User: My target is the type IV pilus assembly protein PilZ from Methylococcaceae: MLEYDEKRNYIRMEIDCDVTYRLAGSDELHHGRCSSISGAGVSFIADRLFDPGKAMEINVIPKNTVTPSMTAFIEVIRSAQQDDGSYEVAATIKSIKGD

My starting antibody Fv is: VH: QLQLQESGPGLVKPSETLTLTCTVSGGSIISWFQAWVWIRQPPGKGLEWIGHINMFGNAYYNPSLKSRVTVSVDTSKNQFSLKLNSVAATDTALYYCARHPLEIRIIGIDIWGQGTLVTVSS VL: QSALTQPASVSGSPGQSITISCTGTSSDMGDGSYVSWYQQHPGKAPELMIYKDSERPSGVSDRFSGSKSGNTASLTISGLQAEDEADYYCSSIGDDNRYVFGGGTKLTVL

Backbone model:
Amino acid sequence: MLEYDEKRNYIRMEIDCDVTYRLAGSDELHHGRCSSISGAGVSFIADRLFDPGKAMEINVIPKNTVTPSMTAFIEVIRSAQQDDGSYEVAATIKSIKGD
Amino acid sequence: QLQLQESGPGLVKPSETLTLTCTVSGGSIISWFQAWVWIRQPPGKGLEWIGHINMFGNAYYNPSLKSRVTVSVDTSKNQFSLKLNSVAATDTALYYCARHPLEIRIIGIDIWGQGTLVTVSS
Amino acid sequence: QSALTQPASVSGSPGQSITISCTGTSSDMGDGSYVSWYQQHPGKAPELMIYKDSERPSGVSDRFSGSKSGNTASLTISGLQAEDEADYYCSSIGDDNRYVFGGGTKLTVL
Repeated sequence: MLEYDEKRNYIRMEIDCDVTYRLAGSDELHHGRCSSISGAGVSFIADRLFDPGKAMEINVIPKNTVTPSMTAFIEVIRSAQQDDGSYEVAATIKSIKGD
Repeated sequence: QLQLQESGPGLVKPSETLTLTCTVSGGSIISWFQAWVWIRQPPGKGLEWIGHINMFGNAYYNPSLKSRVTVSVDTSKNQFSLKLNSVAATDTALYYCARHPLEIRIIGIDIWGQGTLVTVSS
Repeated sequence: QSALTQPASVSGSPGQSITISCTGTSSDMGDGSYVSWYQQHPGKAPELMIYKDSERPSGVSDRFSGSKSGNTASLTISGLQAEDEADYYCSSIGDDNRYVFGGGTKLTVL
């Protein structure tokens, strides 16, 4: 059961970050972008659709070198193709590495 | 443990600018999923949210104060600050800094400073 | 003027249960808004008692319970004790990263 409710009001951090992500059990690294994140969930732009329930590791990389990267273990809630052809993935944050 | 301490003047003249600083100790302001919050309480009255900021410098403000308020963060000093312009008697209040962890399991303001009284008077 | 409406005061006798209400508009208190409750003793900073409508932080007595239905949240204190005499504030989170507070309720015990 997913704990994240996309309709709930979470305090969000507005960010402009590159992301890298990979499916659990894979060494293949993918690239994307993230503009908003909360402690409960993340939405990011990916290069394809992913099925609900897929486990991933995501690394959020700020553009400046002063701010440290953040790595999280996530589970896909949904993904959908946007009007511009990109794919938006919404996921629950299950845990944050190192914290 | 994480602790917050407000500092700044206790007395400010009308029309001047109030500046308060919150020093974070026992933890880092450079932390994902934290909101650093300013709240005030006029004597004998209720709590009023002023604004909050994250480590990226994104600030959000109470609409009733937005034209006069700036919140900023200084990650190198582990501090965040409040600037309130053009103060009047109605800005007399106890000012709190506080922390809101943005983790899904705690969605509330769990750590508060002790508060600092600011009086606006000639 | 507070965006969330609470009664100005409530009172109860030791051992009784009391309930404090908190009501707002759909934008402030609707289905998308989690409610928190804070207790403030005189001269002290507020303390988080309830979050996510009904959850208690570690160390908060199970005599404190929260609920929310429609645009109204409730804090219930059972087994009322003298130390529960304090001011109580509700708060919610809007859809634009804003906090909203109630006007506060003074609880008097006896």

How does it sit?

Model: The structures and effects described here are model predictions, untested by experiment. Numbering is sequential along each chain, and residues without a VH or VL label belong to the target.

VH W32, VH F33 and VH F56 cover a hydrophobic patch that includes target M13, I15, I37, P62 and M70. CDR-H3 lies against Y10, I11, G39 and A40, while VL follows the loop from R8 to I11. This design is the current lead.

User: Is VH N54D with VH I104G and VL S33K an upgrade?

Model: The original residues respectively pack against M13, touch A40 and hydrogen-bond to N9. The mutant is a predicted downgrade, so the lead stays. It cannot be placed reliably on the target, and no single mutation can be blamed.

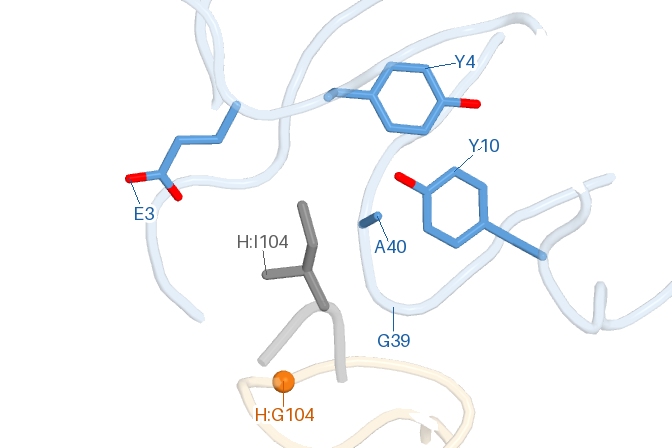
VH I104G is overlaid on the earlier pose near Y10, G39 and A40, with the old side chain gray, the new one orange and target residues blue. These views use one predicted model apiece and draw its polar contacts as dashes; only those that persist from model to model count as bonds in the text.

User: Say what VH M55P does to the interaction.

Model: This CDR-H2 methionine rests against T67. Proline is predicted to loosen the interaction greatly and is dropped. No dependable pose emerges; proline may distort the loop by restricting its backbone.

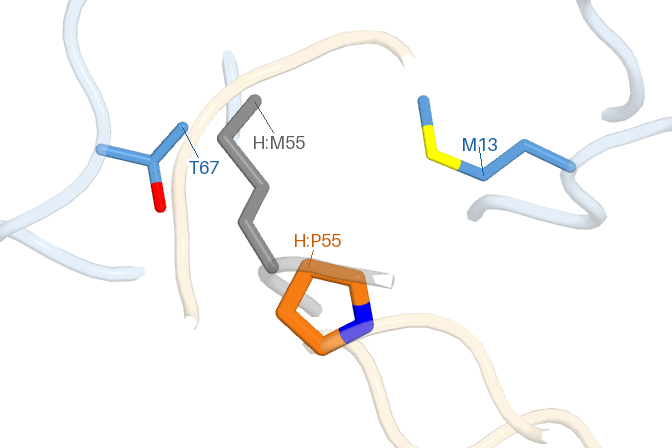
VH M55P is shown with M13 and T67.

User: Evaluate the effect of VH F56V, VH Y60N and VL D31A on affinity.

Model: VH F56 contacts M13, I15, P62 and T67, VH Y60 hydrogen-bonds to E14, and the VL D31 backbone bonds to R8. Predicted affinity decreases sharply, so the lead stands. The mutant's placement is uncertain, but losing two aromatic rings plausibly costs packing.

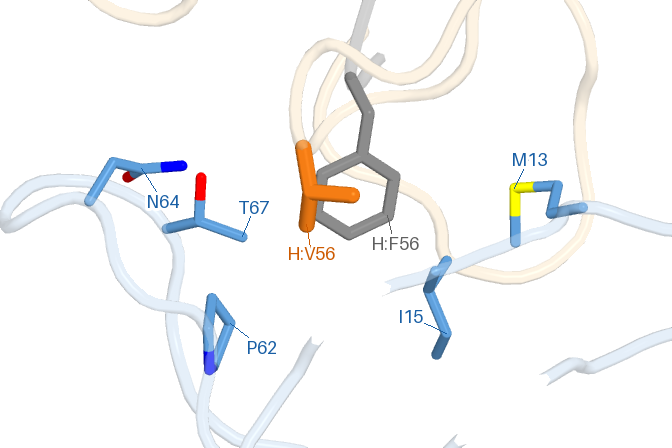
VH F56V is shown with M13, I15, P62 and T67.

User: Does VH F33Y with VL D95H help or hurt?

Model: VH F33 nestles among M13, I37, S38, G39, M70 and I96, whereas VL D95 only grazes N9. The pair hurts predicted binding badly and is discarded. The geometry is unresolved. A hydroxyl may be unwelcome in that largely nonpolar site, though histidine could contribute.

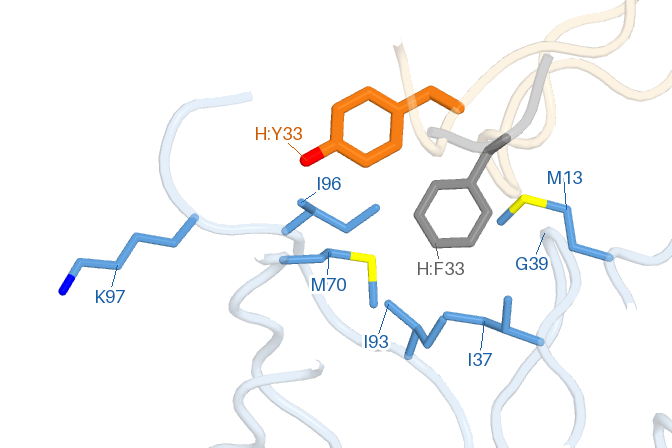
VH F33Y is shown with M13, I37, M70 and I96.

User: If you tried VH W32V with VL I93T, what would you anticipate?

Model: VH W32 packs against M13, I15, V60, P62 and M70 and hydrogen-bonds to the P68 backbone; VL I93 contacts N9 and I11. I would expect a steep decline, leaving the lead unchanged. There is no trustworthy pose, but valine offers neither tryptophan's breadth nor its ring NH, which may explain part of the loss.

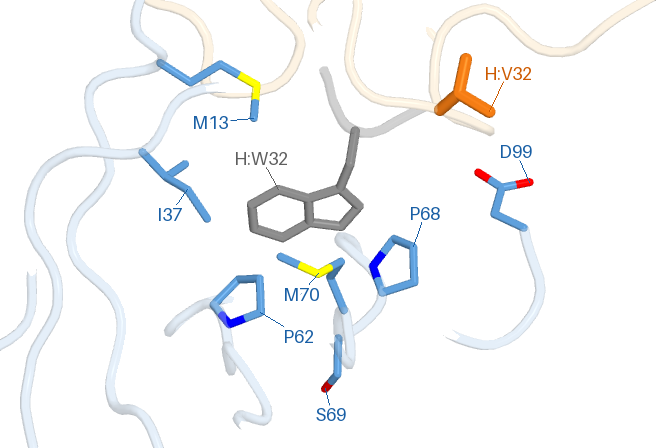
VH W32V is overlaid on the earlier pose near M13, P62, P68 and M70.

User: How would binding shift with VH S31G and VL D95S?

Model: VH S31 has no lasting contact, and VL D95 brushes N9. Predicted binding hardly shifts, so neither is kept. Glycine stays clear and serine skims N9 and R12, suggesting both positions are peripheral.

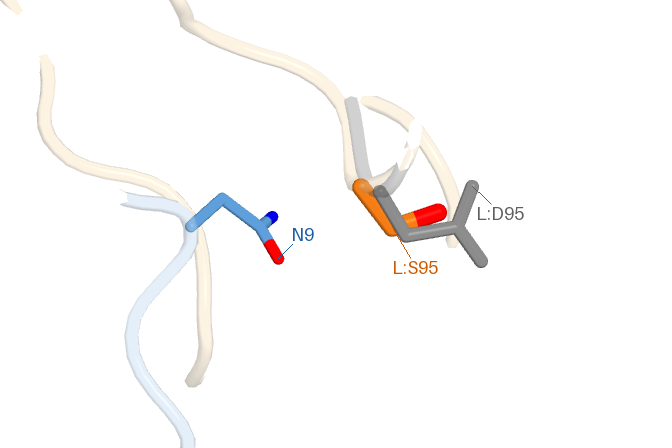
VL D95S is shown with N9.

User: Is combining VH E103P, VH R105G and VH I107D an upgrade?

Model: In CDR-H3, VH E103 grazes G39, VH R105 has no stable partner, and VH I107 leans on Y10. This is a predicted upgrade and becomes the current lead. Proline packs against S38 and G39, glycine stays free, and aspartate only brushes Y10. VH L102 gains M13 but loses its backbone bond to G39. The loop may settle more favorably, though no mutation earns the credit alone.

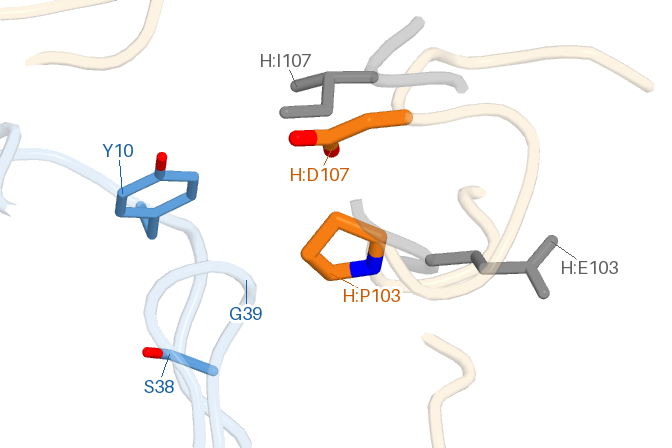
VH E103P and VH I107D are shown with Y10, S38 and G39.

User: Say what VL N97T does to the interaction.

Model: This CDR-L3 asparagine lies against I11 and R12 and hydrogen-bonds to the R12 backbone. The mutation loosens the modelled interaction, so asparagine stays. Threonine merely grazes Y10, probably being too short to keep that bond.

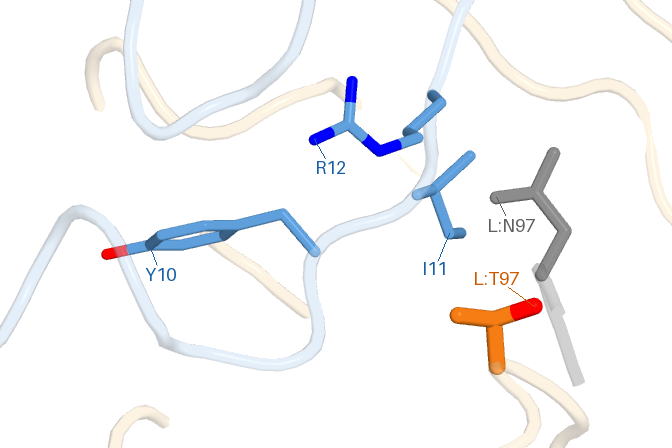
VL N97T is shown with Y10, I11 and R12.

User: Evaluate the effect of VL G32D, VL Y34F and VL I93V on affinity.

Model: VL G32 and VL I93 bond to N9 through their backbones, the latter also packing from N9 to I11. VL Y34 bonds to D5 and touches K7 and Y10. No discernible effect is predicted, and the lead stays. Aspartate keeps a backbone bond to N9, phenylalanine meets R8 and Y10, and valine retains only I11. New VL backbone bonds to R8 may offset the losses.

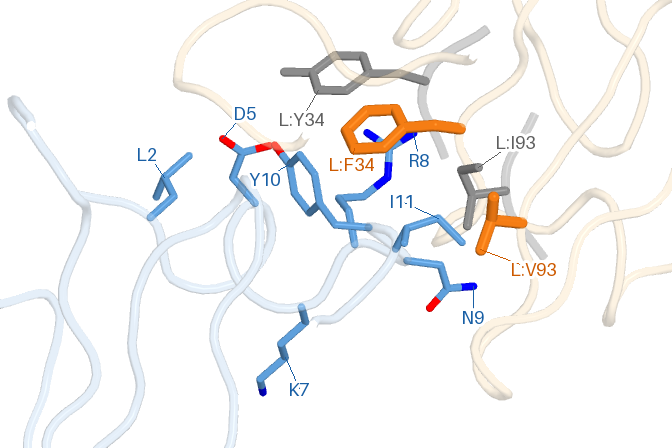
VL Y34F and VL I93V are shown with D5, R8, N9, Y10 and I11.

User: Does VH Y60W with VL G32A help or hurt?

Model: VH Y60 packs against and bonds to E14; VL G32 bonds to N9. The pair is predicted to do neither and is not adopted. Tryptophan still touches E14, without the hydrogen bond, and alanine retains a backbone bond to N9, which apparently suffices.

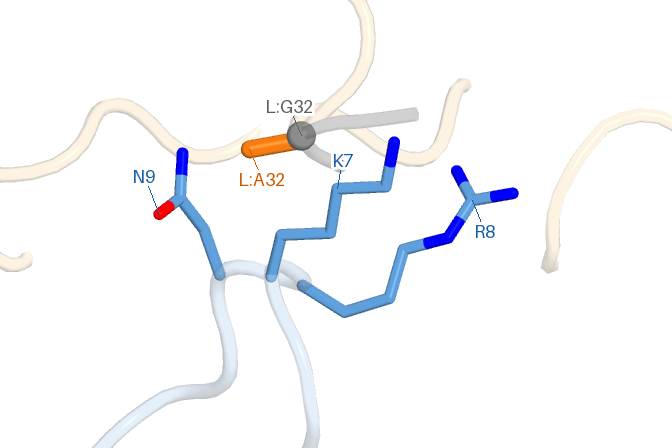
VL G32A is shown with K7, R8 and N9.

User: What would you anticipate from VH P103W with VL Y99I?

Model: The proline contacts S38 and G39, and the tyrosine I11. An improvement is predicted, making this mutant the current lead. Tryptophan adds Y10 and target I93, while isoleucine keeps I11. The broad ring plausibly buries more surface, although either mutation could be responsible.

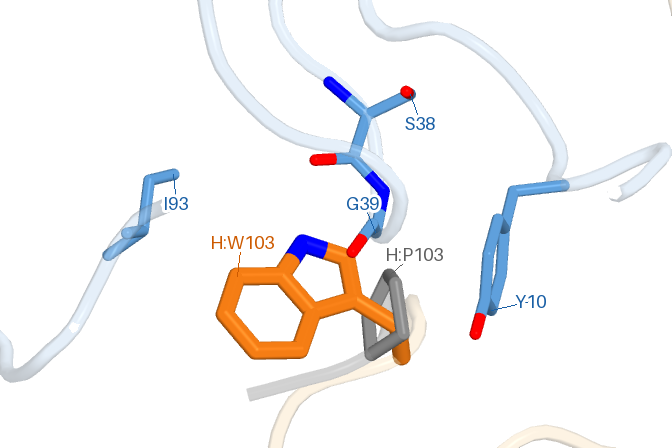
VH P103W is shown with target Y10, S38, G39 and I93.

User: How would binding shift with VH N54R and VH Y60N?

Model: VH N54 touches M13 and bonds to the E14 backbone; VH Y60 also holds E14. Binding is predicted to weaken greatly, so both are rejected. Arginine keeps M13, but neither position now engages E14, and neighboring CDR-H2 packing erodes. Arginine's bulk may displace the loop.

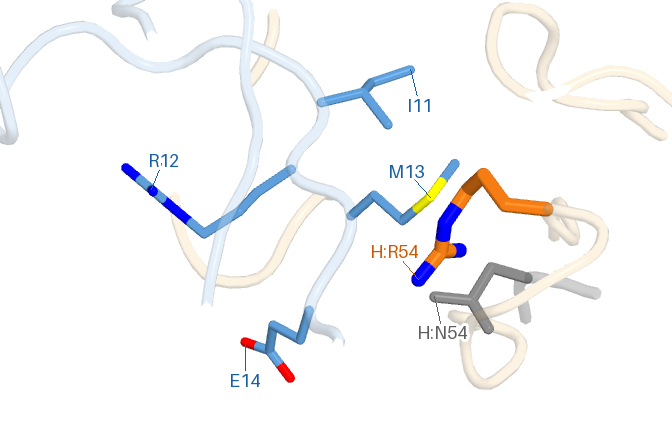
VH N54R is shown with M13 and E14.

User: Is VH W103Y with VL S33T an upgrade?

Model: The tryptophan covers target Y10, S38, G39 and I93, and the serine bonds to N9. The prediction is more of a sidegrade, so the lead holds. Tyrosine contacts L2 instead, and threonine packs against N9. These contacts don't explain why so little changes.

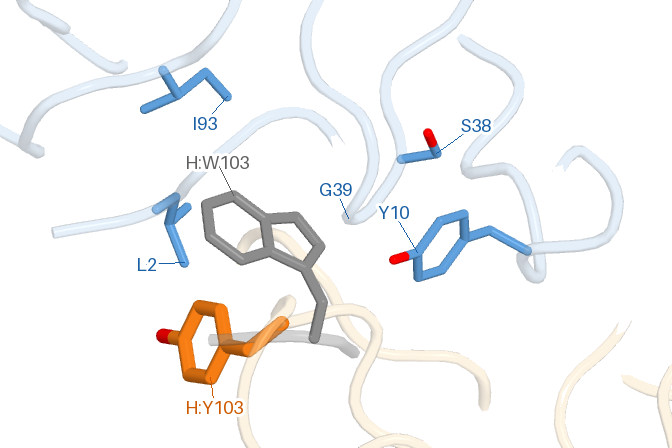
VH W103Y is shown with target L2, Y10, G39 and I93.

User: Say what VH D107I with VL S33L does to the interaction.

Model: The aspartate skims Y10, and the serine hydrogen-bonds to N9. The computed interaction loosens markedly, and neither is kept. Isoleucine packs against Y10 and leucine against R8 and N9, but the serine's bond disappears, as do some CDR-H2 contacts with M13 and E14. The added nonpolar bulk may shift the whole Fv.

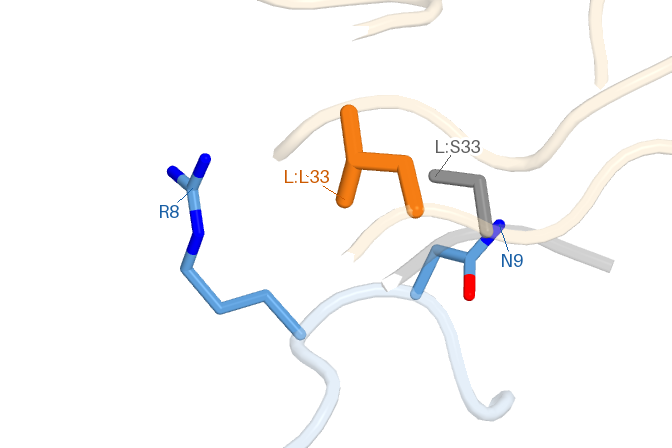
VL S33L is shown with R8 and N9.

User: Evaluate the effect of VH I104G alone on affinity.

Model: This isoleucine now rests against I96. Predicted affinity increases, giving a new current lead. Glycine makes no lasting contact, but VH L102 regains its backbone bond to G39, VH F33 reaches target I93, and VH W103 trades Y10 and S38 for S95. Glycine probably lets the loop reseat. The earlier loss with this mutation may reflect its companions or the different CDR-H3.

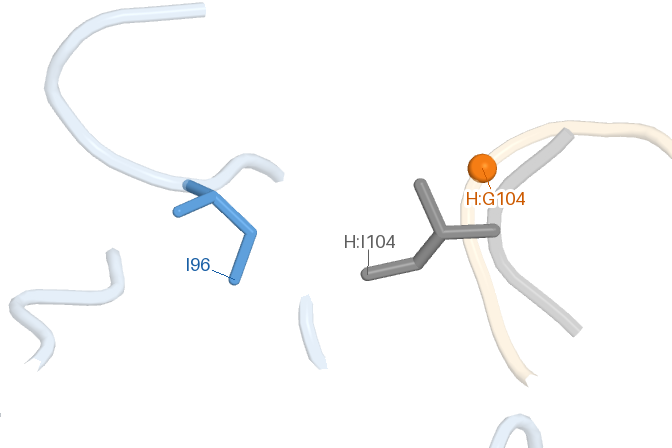
VH I104G is shown with I96.

User: Which design is best overall, and what does this target want?

Model: The current lead, predicted to bind far better than the start, carries VH E103W, VH I104G, VH R105G, VH I107D and VL Y99I: VH: QLQLQESGPGLVKPSETLTLTCTVSGGSIISWFQAWVWIRQPPGKGLEWIGHINMFGNAYYNPSLKSRVTVSVDTSKNQFSLKLNSVAATDTALYYCARHPLWGGIDGIDIWGQGTLVTVSS VL: QSALTQPASVSGSPGQSITISCTGTSSDMGDGSYVSWYQQHPGKAPELMIYKDSERPSGVSDRFSGSKSGNTASLTISGLQAEDEADYYCSSIGDDNRIVFGGGTKLTVL

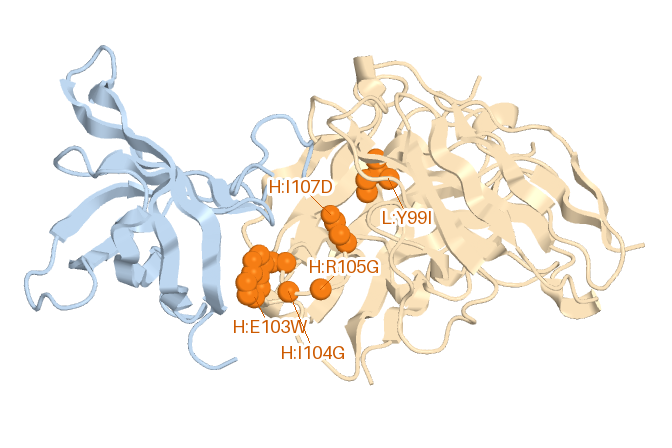
The final complex shows the target in pale blue and the binder in pale orange, with changed side chains as orange spheres.

The predictions favor large hydrophobic aromatics at VH W32, VH F33 and VH F56 over the patch around M13 and M70. They also favor asparagines at VH 54 and VL 97 to bond to the target's backbone, an aromatic at VH 60 beside E14, and a small hydroxyl side chain at VL 33 beside N9. In CDR-H3, they prefer tryptophan or tyrosine at VH 103, with glycine at VH 104 helping alongside the tryptophan.

They disfavor proline at VH 55 and threonine at VL 97. On evidence from combined mutations only, they also argue against shrinking the CDR-H1 and CDR-H2 aromatics, adding a hydroxyl at VH 33, charging VH 54, placing a long side chain at VL 33, or restoring isoleucine at VH 107.